# Fitting a minibinder to a Streptomyces NUDIX protein

A tryptophan on a β-strand is the landmark of this site on a NUDIX domain-containing protein from Streptomyces. It offers a partner both a broad aromatic ring and a stretch of backbone for hydrogen bonding. Nearby lie a loop rich in charged residues and a helix bearing a histidine and a phenylalanine.

Target sequence: MTHSDIAHGQQPRTRVGALLLLTDLDGRLVLIQPRYKEGLFLVGGARHEDESPREAARRESREEIGVEVVPGRKLLDYYSPPNPRSGAEAGMNFVYDGGQLTEDQLDSITLGVDEVLAWDRIDESQLDHFTTEPHAVIFRAALEARQLSRHFDLEFARTSRGGLTLVHQADGHDDIPGLRGKRRAKGVA

Starting binder, 67 residues: MLTVNFESFTEVLSEGSKKDKKEVKKLLKKQYKVNKKGNMEVDPEDFKLFFKFFKKGLVEELLKRLK

The predicted pose of the binder on its target:
């Protein structure tokens, strides 16, 4: 079908991560501490070979916190560059809306001890104390996407010191200017 | 306060030594109460120090701070 063919085994490898934005009823993020990685992060992980990203996010919620969450709409995707120090390949990561957990659900959290060391609920204002700056950008963008009913397309690049910096952010709704403009005029008027 | 799994945290802090595992468990139980789910509540600032020292391989220094 394509005019340009790259053999199957010669295509670049890219990992796919599937994550859930979970909060409590007050809007605090429900974050987990992976066993060997510094900083709190969203519930989720890499998809398996025969698994869609949505299926992976749902499975990870069962495995990591013992609360099965059916993913809602995709809030954002972000590109992670390769990490030369860890050997990690480039990744595409999808963050789905996981909704709000009730206090009963929070009380029922049971950590998947093979992969998850700890969890907490973290106010957005305190993210910089519990996670990295790039991750805080991601978590805040996910919260904003949920709040504003939007989707964001993020891209990170590796800095010369080995860290990550945001180099692109687009709003998915801006890809249809005529429709967006007409809809917003009706809503305001 | 983070909800931290006692057994998993002990394994992480003691990686590389069976002797360290026994001592880490002893010191953690002196510092924290382990509930029926096997979890303990850890102050976020202490948790950050634990992870920082573990990443640098300074388990013995970390154990001294738990006293």

Every structure and outcome here is a model's prediction, not an experimental measurement.

In the starting model, the binder's first strand pairs with the target: binder Thr3 and Asn5 form backbone hydrogen bonds with target Trp119 and Leu117, respectively. The binder's first helix meets target Arg35, and its third helix stretches from target Phe130 to target Glu38.

All substitutions are in the binder. Each variant is made from, and compared with, the parent sequence, meaning the best design so far.

## Asn5Val, Lys37Leu and Pro44Tyr

Should you expect these substitutions to boost binding?

Prediction: No, expect a steep decline.

In the parent, strand residue Asn5 pairs with target Leu117, binder loop residue Lys37 hydrogen-bonds to the backbone of target Asp107 and Ile109, and Pro44 in the third helix rests against target Phe130. The variant cannot be placed reliably, so its contacts are unknown. Leucine lacks lysine's hydrogen-bonding tip, but any of the three changes could be responsible. The parent sequence stays.

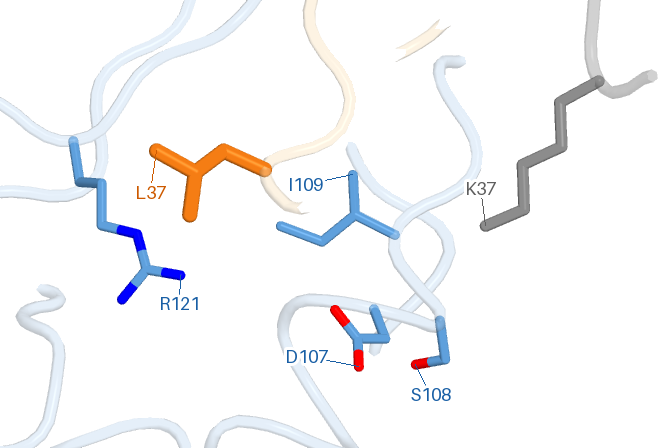
Lys37Leu, laid onto the parent's pose near target Asp107, Ser108, Ile109 and Arg121, with the old side chain gray, the new one orange and target residues blue. Throughout, dashed lines are the polar contacts of just the one model drawn; only those that persist from model to model count as bonds in the text.

## Glu11Asp

Which word suits the Glu11Asp variant's binding: stronger or weaker?

Prediction: Neither; about equal.

Glu11, in the binder's first helix, forms a salt bridge with target Arg35. Aspartate is one carbon shorter, yet it keeps the bridge and sits against the arginine. Preserving the charge pair probably explains the tie, and Glu11 is retained.

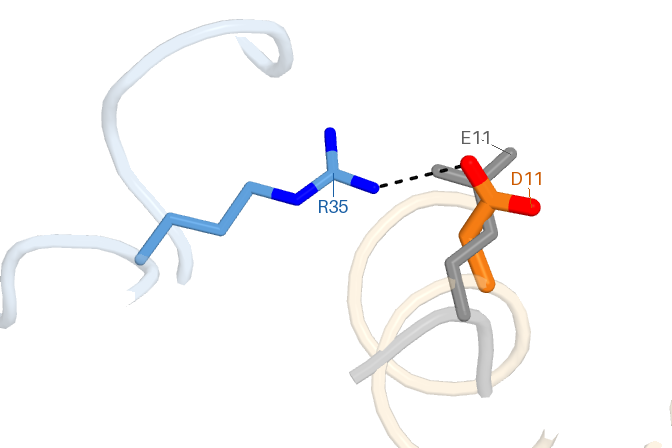
Glu11Asp beside target Arg35.

## Met1Gly, Val12Ala and Val24Ile

How would you summarise the binding consequence of this variant?

Prediction: Enhanced binding.

Val12 in the first helix presses against target Arg35 and Leu117, whereas alanine only grazes them. Position 1 merely brushes target Asp120 with either residue, and position 24, in the second helix, has no lasting target contact.

Around them, the interface shifts. Binder Leu2 gains target Leu40, Asn5 moves from target Val113 to Leu111, and Ser8 gains a hydrogen bond to the backbone of target Val116. Binder Glu11 loses its salt bridge, and binder Lys37 its bond to target Ile109. A smaller residue at 12 may let the binder settle differently, though its effect is not isolated. All three substitutions carry forward.

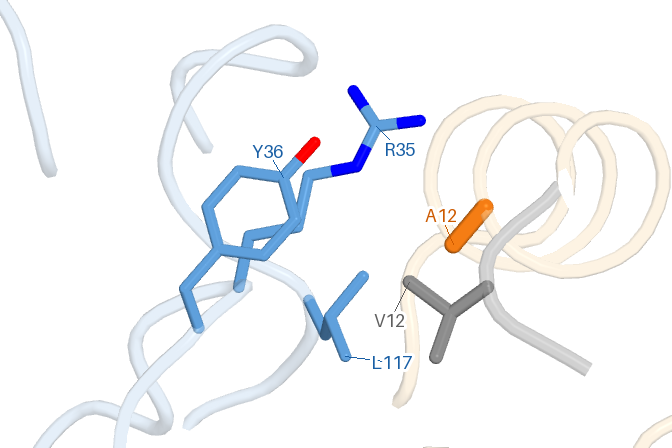
Val12Ala near target Arg35, Tyr36 and Leu117.

## Phe51Met

Should you expect Phe51Met to boost binding?

Prediction: No, expect essentially no change.

From the third helix, Phe51 lies against target Gln33, Lys37, Glu38 and Leu117. Methionine keeps only Gln33 and Leu117. Binder Phe47 gains target Ala118, while the first helix loses contacts, including a salt bridge from binder Glu15 to target Arg35. A long, flexible hydrophobic chain seems an adequate stand-in for the ring, but brings no advantage. Phe51 stays.

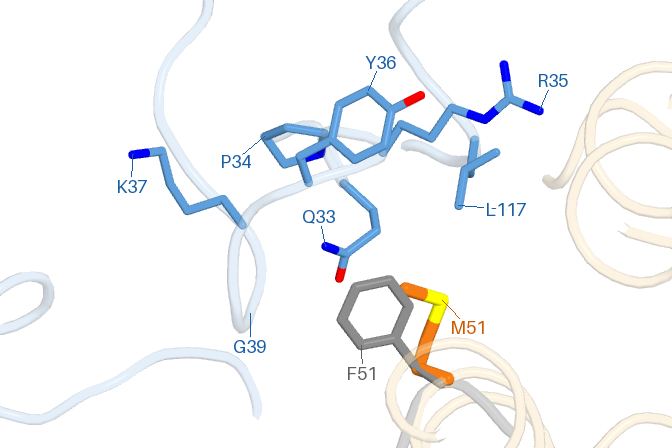
Phe51Met with target Gln33, Leu117 and the loop around Tyr36.

## Val4Met and Phe51Ile

Is binding stronger or weaker with this pair?

Prediction: Much weaker.

In the parent, Val4 sits on target Ala118 within the strand pairing, and Phe51 spans the charged loop and target Leu117. No dependable pose emerges for the variant. Methionine may suit the strand less well than valine, and isoleucine, branched close to its backbone, may lack the reach of phenylalanine or methionine at 51. The effects cannot be separated, and neither change is kept.

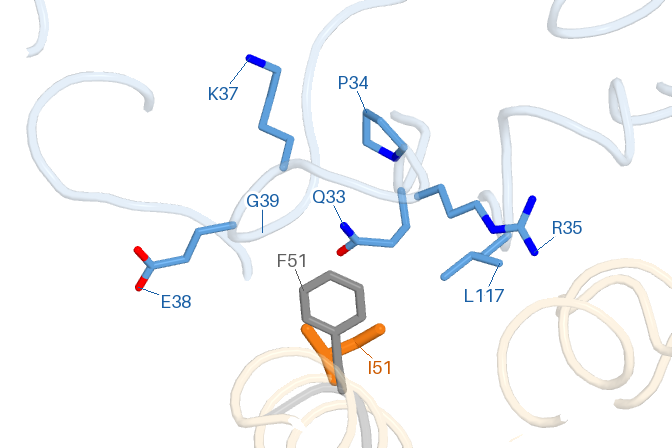
Phe51Ile with target residues including Gln33, Lys37, Glu38 and Leu117.

## Lys55Phe

In brief, what does Lys55Phe do to binding?

Prediction: It enhances binding.

Lys55, in the third helix, forms a salt bridge with target Glu38. Phenylalanine gives that up and lies across target Gln33, Arg35, Tyr36, Lys37 and Glu38. Elsewhere, binder Leu2 trades target Ala118 for Phe130 and binder Phe47 gains target Leu40, although the first helix loses hydrogen bonds to the loop.

Even charged side chains have nonpolar stems, and covering this surface plausibly pays more than a salt bridge that competes with water. Phe55 joins the parent sequence.

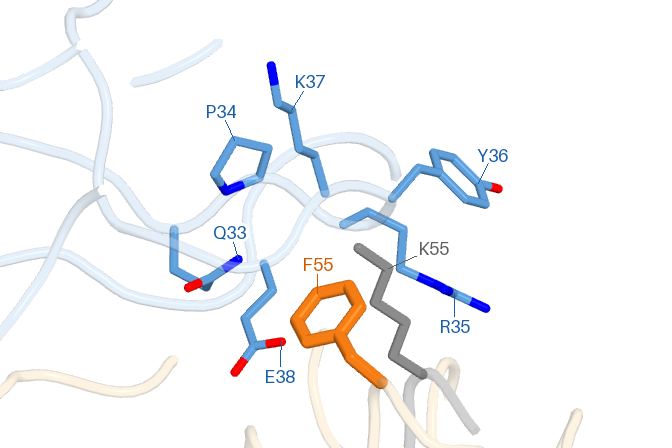
Lys55Phe beside the target segment from Gln33 to Glu38.

## Val4Phe and Ala12Trp

Is this pair likely to boost binding?

Prediction: No, expect a large decline.

Phe4 keeps valine's contact with target Ala118 and adds target Leu117. Trp12 keeps alanine's contact with target Arg35, hydrogen-bonds to its backbone and also reaches Leu117. However, binder Leu2 loses target Phe130, and binder Ser8 loses target Val116 and Leu117. One or both bulky rings may be pushing neighbours out of place, so that local gains cost overall fit. Both are discarded.

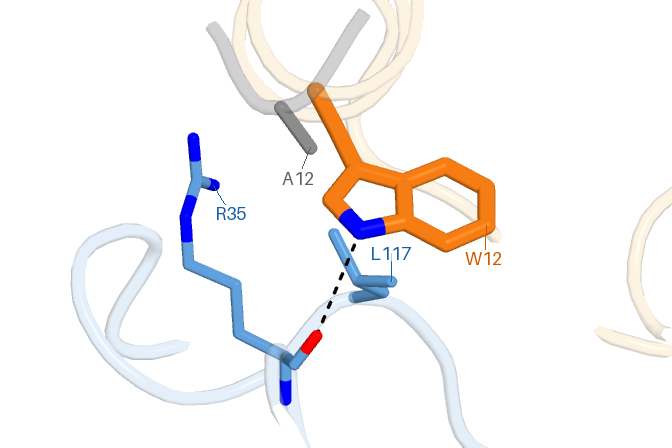
Ala12Trp near target Arg35 and Leu117.

## Lys37Tyr

Which describes the Lys37Tyr variant's binding: stronger or weaker?

Prediction: Far weaker.

The binder's loop lysine donates a hydrogen bond to the backbone of target Asp107. Tyrosine rests against that residue without making the bond, and binder Leu2 loses target Phe130. Since this substitution stands alone, it suggests that a flexible, positively charged donor suits the spot much better than a ring. Binder Lys37 remains.

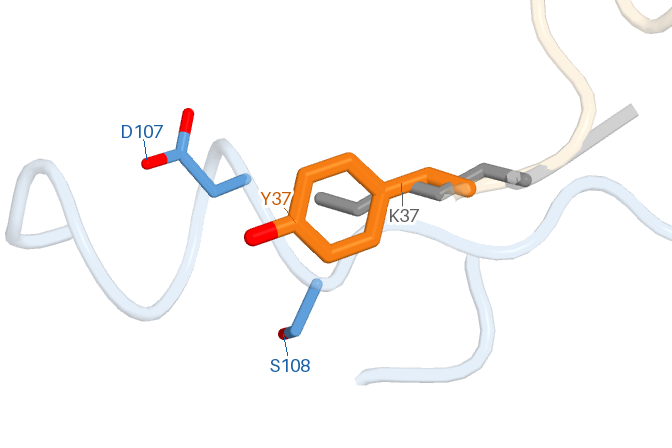
Lys37Tyr beside target Asp107 and Ser108.

## Gly1Arg, Pro44Leu and Phe47Leu

What is the binding consequence of these substitutions?

Prediction: Greatly reduced binding.

Gly1 only skims target Asp120, but in the third helix Pro44 meets target Phe130, and Phe47 meets target Gln33 and Leu40. The variant has no trustworthy bound structure. Leucine is hydrophobic too, so the trouble may be lost shape complementarity, although the new arginine cannot be excluded. The parent sequence is unchanged.

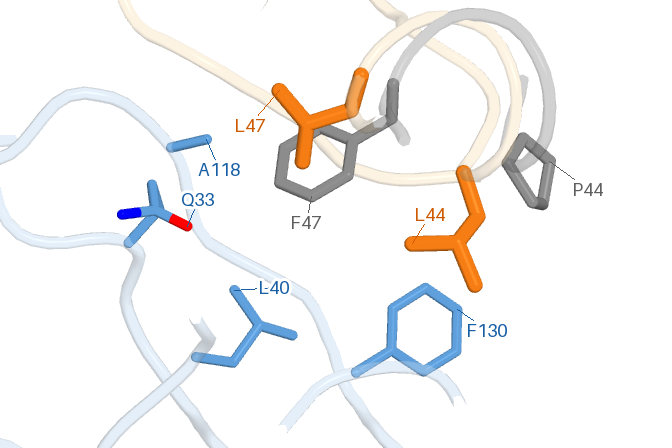
Phe47Leu and Pro44Leu, laid onto the parent's pose near target Gln33, Leu40, Ala118 and Phe130.

## Leu2Val and Lys48Leu

Should you expect these two substitutions to boost binding?

Prediction: Yes, a boost is likely.

On the strand, Leu2 contacts target Leu40, Asp120 and Phe130, while valine keeps only Asp120. In the third helix, Lys48 hardly reaches target His129, while leucine settles against target Phe130. Binder Ser8 also loses its bond to target Val116. A nonpolar residue at 48 may cover the target's ring more effectively, and valine generally favors strands. Either could account for the gain, and both carry forward.

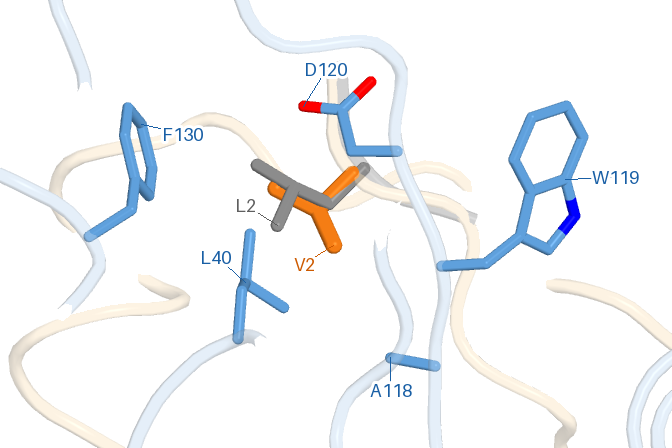
Leu2Val with target Leu40, Ala118, Trp119, Asp120 and Phe130.

## Ser8Gly

Does Ser8Gly make binding stronger or weaker?

Prediction: Stronger.

Ser8, in the first helix, touches target Val113 and hydrogen-bonds to its backbone. Glycine makes only glancing contact with target Val113 and Leu117, while binder Asn5 regains Val113. Removing the side chain may give the strand room to settle, but the contacts do not fully explain why surrendering a hydrogen bond helps. Gly8 enters the parent sequence.

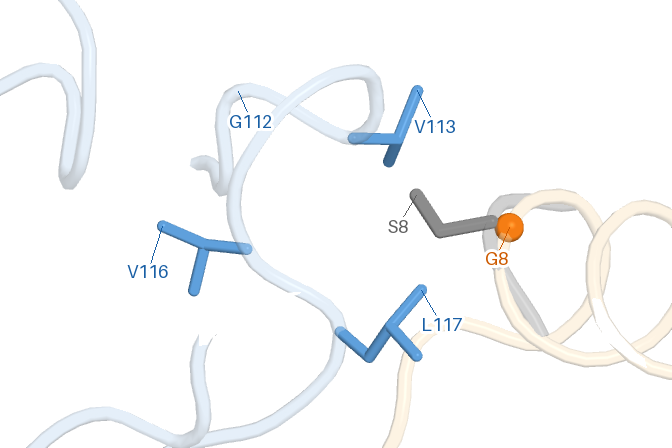
Ser8Gly near target Gly112, Val113, Val116 and Leu117.

## Val2Ala

How would you sum up the effect of Val2Ala on binding?

Prediction: Reduced binding.

Alanine still touches target Asp120, as valine does. Binder Phe47 and Phe51 gain target Ala118, but binder Pro44 loses target Phe130. Valine's larger, branched side chain may help hold the strand and third helix in position. Val2 is retained.

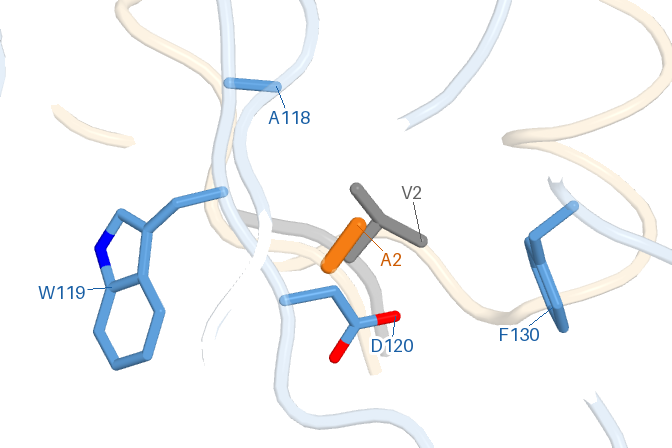
Val2Ala with target Ala118, Trp119, Asp120 and Phe130.

## Gly1Met

Should you expect a boost in binding from Gly1Met?

Prediction: No, expect about the same.

Either residue at the binder's tip makes only faint contact with target Asp120. This reversal suggests that Met1Gly contributes little to the earlier gain with Val12Ala and Val24Ile, although the surrounding sequence now differs. Gly1 stays.

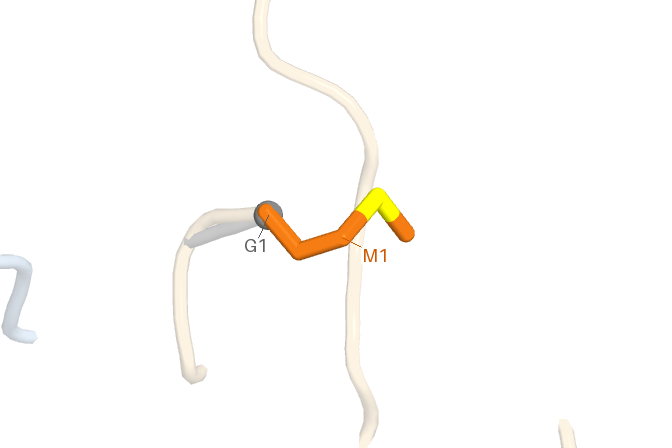
Gly1Met, with no target residue near enough to be drawn.

## Ala12Asp, Phe47Met and Phe55Glu

Which word fits this variant's binding: stronger or weaker?

Prediction: Weaker, by a wide margin.

In the parent, Ala12 touches target Arg35, Phe47 meets target Gln33, Leu40 and Phe130, and Phe55 covers the charged loop. The variant's placement is too uncertain to give contacts. Losing two rings probably removes packing, and Glu55 might repel target Glu38, but no single substitution can be blamed. None is kept.

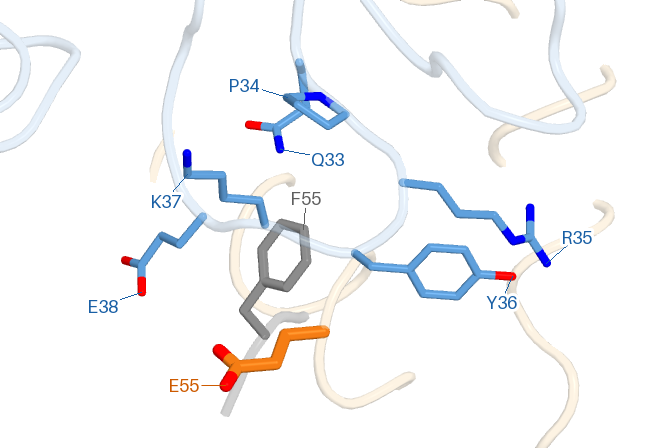
Phe55Glu beside target residues Gln33 through Glu38.

## Val2Asn and Asn5Met

What does this pair mean for binding to the target?

Prediction: Sharply reduced binding.

Both positions lie on the binder's pairing strand, where Val2 touches target Asp120, and Asn5 touches target Val113 and pairs with target Leu117. No convincing complex is predicted. Backbone bonds do not require a particular side chain, so any harm to the pairing is probably indirect, through altered strand shape or packing. The parent sequence stands.

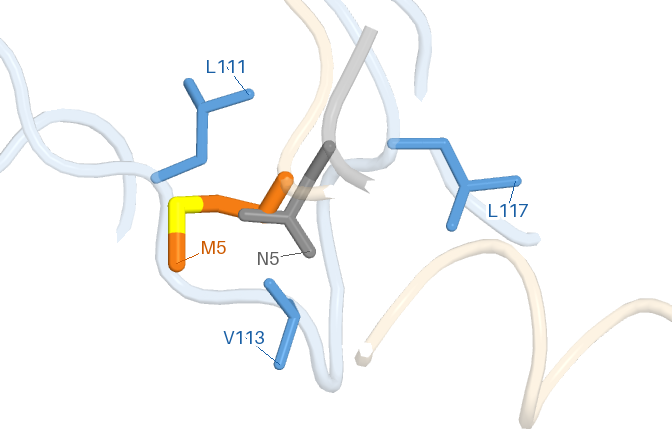
Asn5Met, laid onto the parent's pose near target Leu111, Val113 and Leu117.

## The resulting design

The best design overall is the Ser8Gly variant, which also carries Met1Gly, Leu2Val, Val12Ala, Val24Ile, Lys48Leu and Lys55Phe. It is predicted to bind far better than the starting binder, and its interface is modelled with confidence.

Final sequence: GVTVNFEGFTEALSEGSKKDKKEIKKLLKKQYKVNKKGNMEVDPEDFLLFFKFFFKGLVEELLKRLK

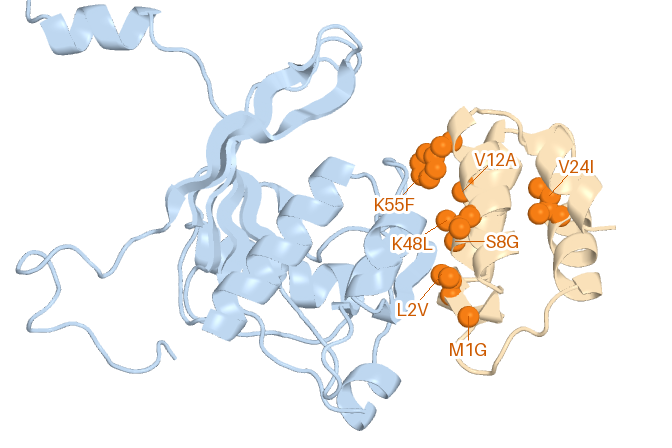
The whole final complex, with the target pale blue, the binder pale orange and side chains that differ from the start as orange spheres.

## What this target wants from a binder

The predictions favor a binder strand whose Thr3 and Asn5 pair with target Trp119 and Leu117, with compact, branched valines at 2 and 4. In the first helix, they favor small residues at 8 and 12, while binder Glu15 supplies the final salt bridge to target Arg35. In the binder's loop, they favor lysine at 37, reaching the backbone of target Asp107.

Along the third helix, the preference is for a hydrophobic face. Binder Pro44, Phe47 and Leu48 gather around target Phe130, phenylalanine or methionine at 51 meets target Gln33 and Leu117, and phenylalanine at 55 covers the charged loop.

The clearest changes to avoid, each predicted to weaken binding on its own, are tyrosine at binder position 37 and alanine at 2. With less certainty, because the substitutions come in groups, the predictions also discourage bulk at 4 and 12, acidic residues at 12 and 55, isoleucine at 51, and replacing binder Asn5, Pro44 or Phe47.